The target was a KTSC domain-containing protein from Treponema.

Target sequence: MTRDEFKVLVEVRRSFDFNLLGKTWMLNVERTSDGGTEILFGEQYSVPEHYENFTHLMADARVGNKFLREALTDIQ

Starting antibody Fv, numbered sequentially along each chain: VH: DVQLQESGPSLVKPSQTLSLTCSVTGDTIGIDFWSWIRKFPGNRLEYMGYVYDDEDTYYNPSLKSRISITRDTSKNQYYLDLNSVTTEDTATYYCANASGYYWGQGTLVTVSA VL: DIVLTQSPATLSVTPGNSVSLSCRASQSVQENLHWYQQKSHESPRLLIKFADTLESGIPSRFSGSGSGTDFTLSINSVETEDFGMYFCQQENYLQVTFGGGTKLEIK

Structure prediction before any mutation:
Amino acid sequence: MTRDEFKVLVEVRRSFDFNLLGKTWMLNVERTSDGGTEILFGEQYSVPEHYENFTHLMADARVGNKFLREALTDIQ
Amino acid sequence: DVQLQESGPSLVKPSQTLSLTCSVTGDTIGIDFWSWIRKFPGNRLEYMGYVYDDEDTYYNPSLKSRISITRDTSKNQYYLDLNSVTTEDTATYYCANASGYYWGQGTLVTVSA
Amino acid sequence: DIVLTQSPATLSVTPGNSVSLSCRASQSVQENLHWYQQKSHESPRLLIKFADTLESGIPSRFSGSGSGTDFTLSINSVETEDFGMYFCQQENYLQVTFGGGTKLEIK
Repeated sequence: MTRDEFKVLVEVRRSFDFNLLGKTWMLNVERTSDGGTEILFGEQYSVPEHYENFTHLMADARVGNKFLREALTDIQ
Repeated sequence: DVQLQESGPSLVKPSQTLSLTCSVTGDTIGIDFWSWIRKFPGNRLEYMGYVYDDEDTYYNPSLKSRISITRDTSKNQYYLDLNSVTTEDTATYYCANASGYYWGQGTLVTVSA
Repeated sequence: DIVLTQSPATLSVTPGNSVSLSCRASQSVQENLHWYQQKSHESPRLLIKFADTLESGIPSRFSGSGSGTDFTLSINSVETEDFGMYFCQQENYLQVTFGGGTKLEIK
């Protein structure tokens, strides 16, 4: 999956899972109390990390010992 | 097979704008964070900033009033503009992707009257 | 505003001996600490990502450890090609800072 395809998926689906590196990962776009949005991302059954937006997710999110941005092509 | 190469002047006069180009081959620039880093005499590294999307940039606060980082996806290039240079801006300038896998060879820029 | 302090500034070693290089952060960076090598007249080279993950193609004599504020790069049995500068780097939202560097030189 390309970065642009993943960005569209986040913007359109707002809640989905995917398989990557032998694990299942969960992504949810949620509203914040101030009326904005945030992205929750993490391994299935784990406490997710919080990201302000797609750019922050791409900048910081990890899948094991890789950045998520580096592993998008491996999404199953 | 991603390769980065810096280009631009090697000598700039004080008060002028330093303008550098990073040419990227082997991949498209539209999908990554692209950075400028400089190394001063004495081996100190300074992260200058990045461009990600046309509207998503970061600039080091120490440079924020003088720096602009832009890109041109049609040429597969991104750029550094540093205004109002002084001799303290003499350094080797590198372009790199933000994850640090791909670096240009570096270009020495001397700021001298 | 995270400051990375590397020590020592210069480390002299006879090839074959082992060394450890220190990087201390002014506040916790969790595991988001990376190590680079820069030899004379070369561009920086990524050695270690996320404190302890050895990059592909890096010799196994290099290793990293630590989390939070205190990090160590170890070189087991230093070889002549290992001399040069070593930098730690942290990132938060890709707002990057580098340490001041450690020069590894022949004793």

All structures and binding effects described here were computed rather than measured.

The first trial changed heavy isoleucine 31 to tyrosine and light threonine 53 to valine, which made predicted binding stronger. Both positions kept their partners, with heavy Tyr31 against target Arg3 and light Val53 against target Asn65. An aromatic ring may offer arginine a broader surface, but neither edit was tested alone. Both were carried into the parent, the best design so far.

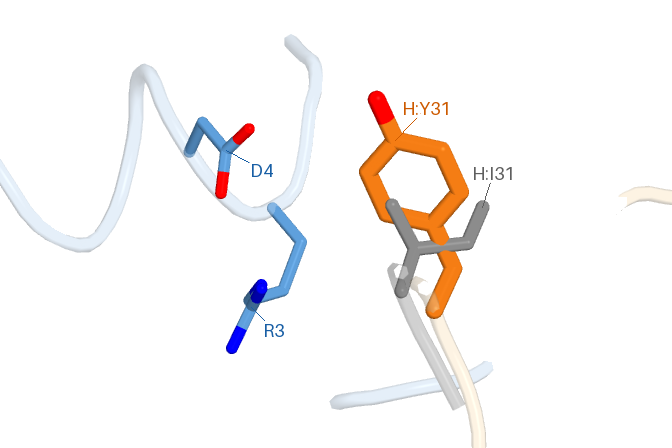
Heavy isoleucine 31 to tyrosine, with the old side chain gray, the new one orange, and target Arg3 and Asp4 blue. Each close-up shows one of several predicted models, with close polar atoms joined by dashes; the text follows the consensus of the predictions, so the two can differ.

In the second trial, predicted binding after changing heavy tyrosine 52 to phenylalanine was about the same. The ring lost its hydrogen bond to target Arg3, stayed against Thr55 and Met58, and reached Phe54. Nearby, heavy Gly30 lost a backbone hydrogen bond to target Arg3, while heavy Tyr31 gained contact with target Asp4 and Lys7. These gains and losses may have cancelled. The parent was retained.

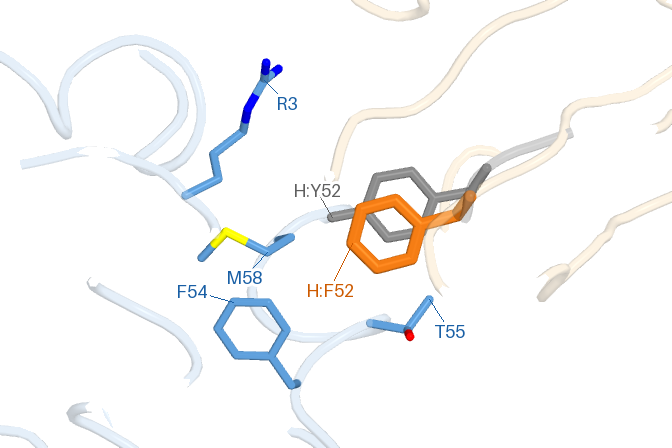
Heavy tyrosine 52 to phenylalanine, with target Arg3, Phe54, Thr55 and Met58.

Modeling of the third trial suggested that heavy phenylalanine 33 to aspartate, with light tyrosine 93 to histidine, greatly loosened binding. In the parent, heavy Phe33 lay against target Thr55, Met58, Ala59 and Arg69, while light Tyr93 touched target Thr55 and His56 and hydrogen-bonded to Asn53. The variant could not be placed reliably and was dropped. Burying a charge beside methionine and alanine was one plausible cost.

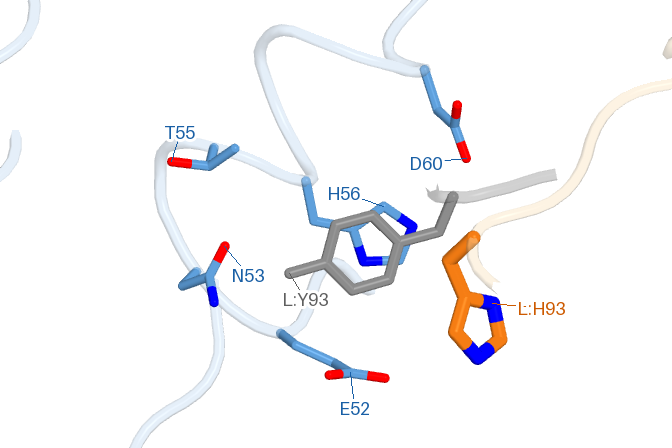
Light tyrosine 93 to histidine, laid onto the parent's pose, with target Glu52, Asn53, Thr55, His56 and Asp60.

When the fourth trial changed heavy serine 99 to aspartate, recognition of the target was expected to deteriorate sharply. This CDR-H3 serine had hydrogen-bonded to target Arg69 and Glu70. Aspartate might have suited the arginine but probably repelled the glutamate, although no dependable structure emerged to show this. Serine stayed.

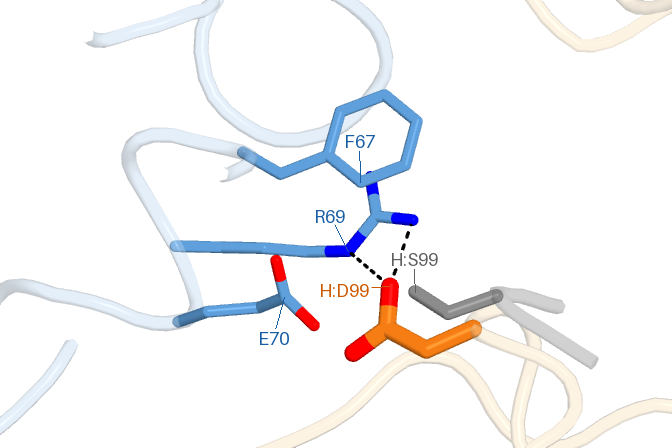
Heavy serine 99 to aspartate, with target Phe67, Arg69 and Glu70.

The fifth trial combined heavy tyrosine 31 to phenylalanine with light phenylalanine 50 to leucine, and predicted engagement faded markedly. Heavy Tyr31 had rested on target Arg3, and light Phe50, in CDR-L2, on the target loop residues Arg62, Asn65, Lys66 and Phe67. Leucine perhaps covered that loop less well than a flat ring, but the new contacts were uncertain. Neither edit was kept.

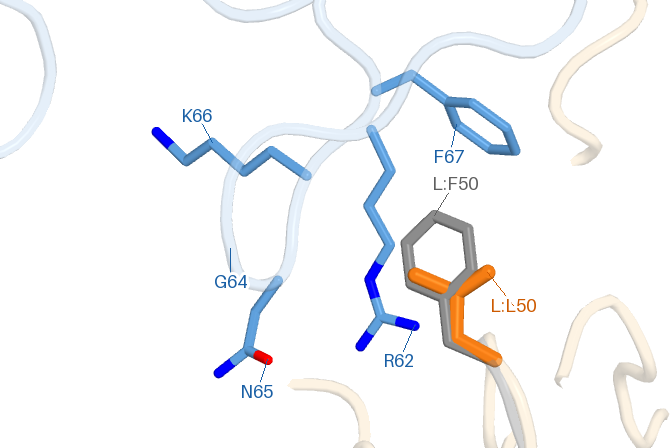
Light phenylalanine 50 to leucine, laid onto the parent's pose, with target Arg62, Gly64, Asn65, Lys66 and Phe67.

In the sixth trial, heavy phenylalanine 33 to tyrosine and light asparagine 92 to tyrosine made predicted binding much weaker, leaving no trustworthy complex. The added hydroxyl at heavy 33 may have fitted poorly near target Met58 and Ala59. Alternatively, a bulky ring may have crowded light 92, where asparagine had only grazed target Asp60. Both edits were discarded.

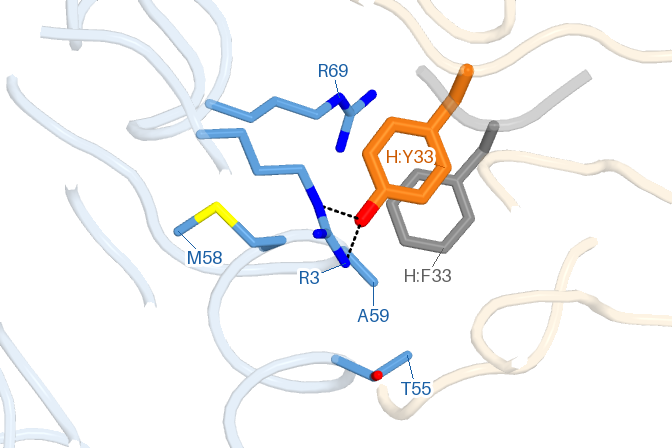
Heavy phenylalanine 33 to tyrosine, with target Arg3, Thr55, Met58, Ala59 and Arg69.

Computed binding after the seventh trial's edit, light glutamate 91 to glutamine, was stronger. This CDR-L3 glutamate had touched target Phe67 but held its negative charge near Asp60. Glutamine, similar in size but neutral, instead hydrogen-bonded to target Asp60 and the backbone of Ala59. Trading repulsion for hydrogen bonds apparently outweighed losses elsewhere: the salt bridge from heavy Asp53 to target Lys7, and the hydrogen bonds from heavy Gly30 to target Arg3 and from light Tyr93 to target Asn53. This variant became the parent.

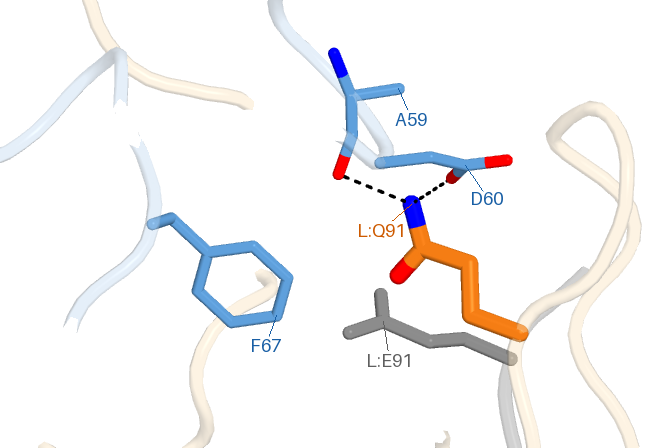
Light glutamate 91 to glutamine, with target Ala59, Asp60 and Phe67.

For the eighth trial, modeling suggested that heavy tyrosine 31 to phenylalanine, with heavy aspartate 32 to glutamine, loosened binding severely. The edits removed a hydroxyl from the ring beside target Arg3 and the charge that had formed a salt bridge with target Arg69. The bridge seemed the likelier cause, but the variant's placement was unclear, and heavy Phe31 had also featured in the fifth trial's loss. The parent stood.

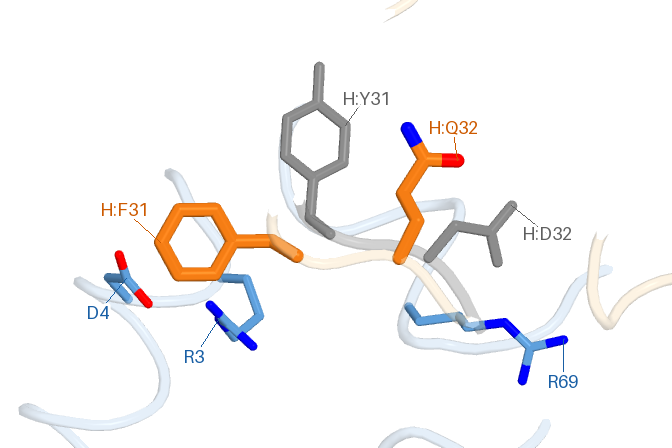
Heavy tyrosine 31 to phenylalanine and heavy aspartate 32 to glutamine, laid onto the parent's pose, with target Arg3, Asp4 and Arg69.

Once the ninth trial changed heavy phenylalanine 33 to leucine and light asparagine 92 to lysine, recognition was predicted to deteriorate greatly. Heavy Leu33 still reached target Arg69 but no longer Thr55, Met58 or Ala59, and light Lys92 only brushed target Glu49 and Asp60. Among other shifts, heavy Asp56 gained a salt bridge with target Arg3, but heavy Tyr52 left target Met58 and heavy Asp53 approached the like-charged target Asp4. Poorer coverage of the target helix probably contributed, and the pair was rejected.

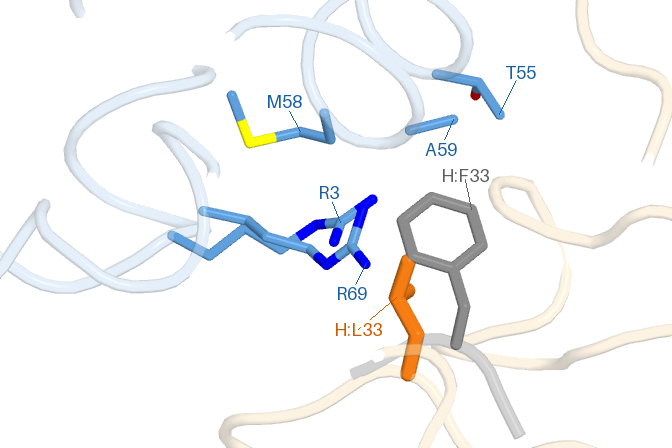
Heavy phenylalanine 33 to leucine, with target Arg3, Thr55, Met58, Ala59 and Arg69.

With light tyrosine 93 to serine, in the tenth trial, predicted engagement fell steeply and no reliable arrangement was found. The tyrosine had leaned on target His56 while its backbone hydrogen-bonded to target Asp60. Since serine could in principle make the same backbone bond, this lone edit pointed to the importance of the large aromatic side chain. Tyrosine remained.

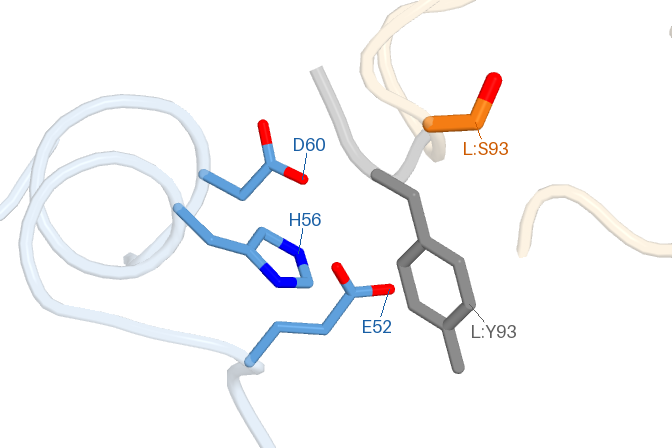
Light tyrosine 93 to serine, laid onto the parent's pose, with target Glu52, His56 and Asp60.

In the eleventh trial, heavy glycine 30 to asparagine and light asparagine 92 to serine made computed binding stronger. Heavy Asn30 hydrogen-bonded through its backbone to target Arg3, which the glycine had scarcely reached, while light 92 stayed in marginal contact with target Asp60. Light Tyr93 regained its hydrogen bond to target Asn53 and settled against Ala59, although light Gln91 lost its bond to that alanine's backbone. The benefit may therefore have come from adjusted loop shapes. Both edits entered the parent.

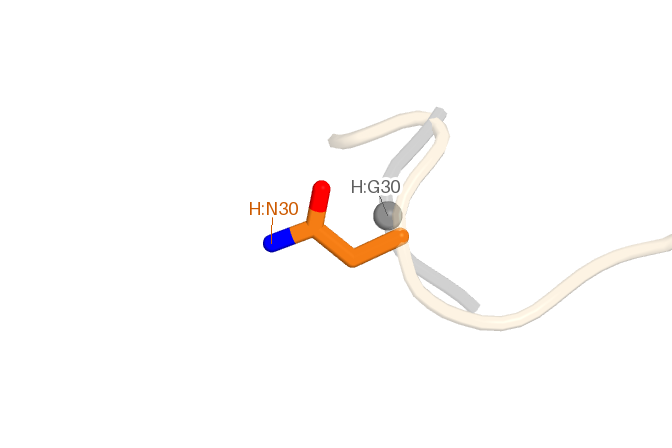
Close-up of heavy glycine 30 to asparagine.

Modeling of the twelfth trial indicated that heavy aspartate 53 to proline, with light phenylalanine 50 to tyrosine, left binding far looser than the parent's. Heavy Asp53 had made only glancing contact with target Lys7, but proline could have distorted CDR-H2. Equally, the hydroxyl at light 50 could have disturbed packing on the target loop from Arg62 to Phe67. The structure was too uncertain to decide, and both edits were dropped.

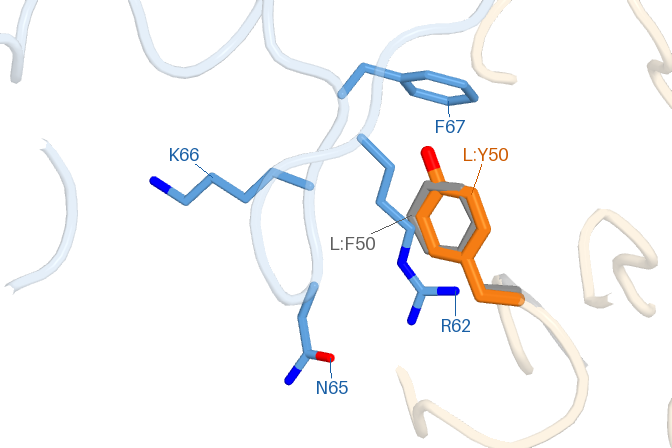
Light phenylalanine 50 to tyrosine, laid onto the parent's pose, with target Arg62, Asn65, Lys66 and Phe67.

When the thirteenth trial changed heavy tyrosine 101 to asparagine and light tyrosine 93 to glutamine, recognition was expected to worsen drastically. Heavy Tyr101 had both packed against and hydrogen-bonded to target Glu70, and light Tyr93 had covered target Thr55, His56 and Ala59. The amides presumably could not replace those ring surfaces, though their contacts were unresolved. The parent was unchanged.

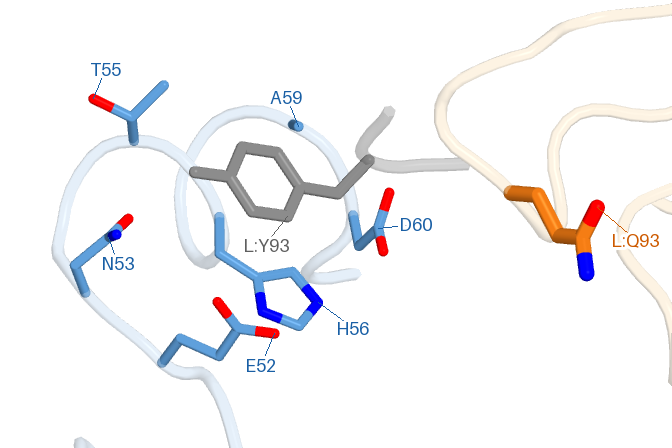
Light tyrosine 93 to glutamine, laid onto the parent's pose, with target Glu52, Asn53, Thr55, His56, Ala59 and Asp60.

The fourteenth trial changed light phenylalanine 50 to glutamine, and predicted engagement faded sharply, with no credible placement. A flexible polar side chain apparently could not substitute for the ring against target Arg62, Asn65, Lys66 and Phe67, even though that loop was largely polar. Phenylalanine was kept.

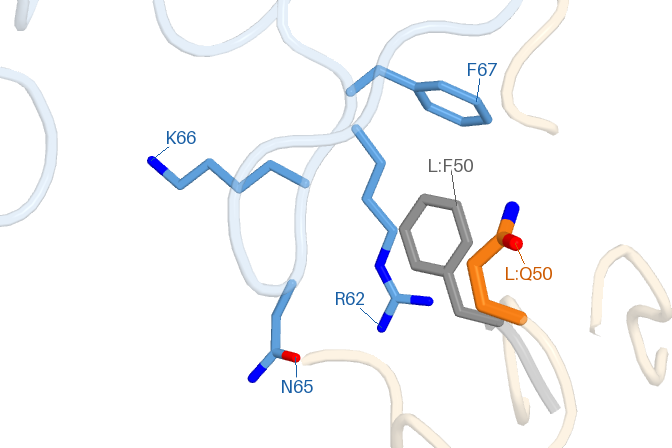
Light phenylalanine 50 to glutamine, laid onto the parent's pose, with target Arg62, Asn65, Lys66 and Phe67.

In the fifteenth trial, heavy alanine 98 to tyrosine and light tyrosine 93 to isoleucine made predicted binding far weaker. Heavy Ala98 had just grazed target Arg69, and its site may have lacked room for a ring. Light Ile93 offered neither a flat face for target His56 nor a hydroxyl for Asn53. No dependable complex was obtained, and neither edit was adopted.

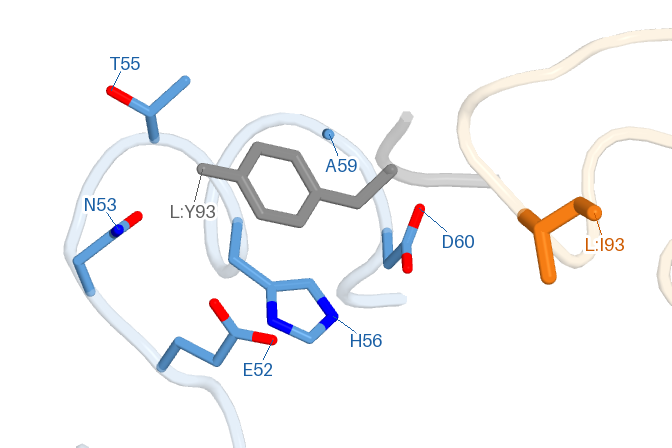
Light tyrosine 93 to isoleucine, laid onto the parent's pose, with target Glu52, Asn53, Thr55, His56, Ala59 and Asp60.

The best design overall came from the eleventh trial and carried heavy Asn30 and Tyr31 with light Val53, Gln91 and Ser92. It was predicted to bind far better than the starting antibody, with moderate confidence in the modeled interface.

Final sequence: VH: DVQLQESGPSLVKPSQTLSLTCSVTGDTINYDFWSWIRKFPGNRLEYMGYVYDDEDTYYNPSLKSRISITRDTSKNQYYLDLNSVTTEDTATYYCANASGYYWGQGTLVTVSA VL: DIVLTQSPATLSVTPGNSVSLSCRASQSVQENLHWYQQKSHESPRLLIKFADVLESGIPSRFSGSGSGTDFTLSINSVETEDFGMYFCQQQSYLQVTFGGGTKLEIK

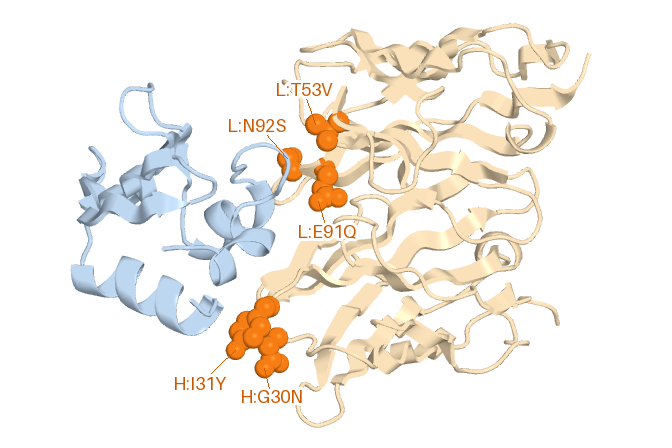
The final complex, with the target pale blue, the antibody pale orange, and side chains that differ from the start as orange spheres.

Against this target, the predictions favored aromatic side chains at the core: phenylalanine at heavy 33 on the target helix around Met58, phenylalanine at light 50 on the target loop around Lys66, and tyrosine at light 93 beside target His56. Every variant replacing one of these fared far worse, although only the light-chain positions were tested alone.

Around that core, the predictions favored neutral glutamine at light 91 near target Asp60 and a small hydrogen-bonding serine at heavy 99 near target Arg69 and Glu70. Paired edits gave less direct support to heavy Asp32 opposite target Arg69, heavy Tyr101 on target Glu70 and heavy Tyr31 on target Arg3. Heavy 52 accepted either tyrosine or phenylalanine. Above all, the predictions favored keeping the core rings intact and avoiding acidic side chains beside target Asp60 and Glu70.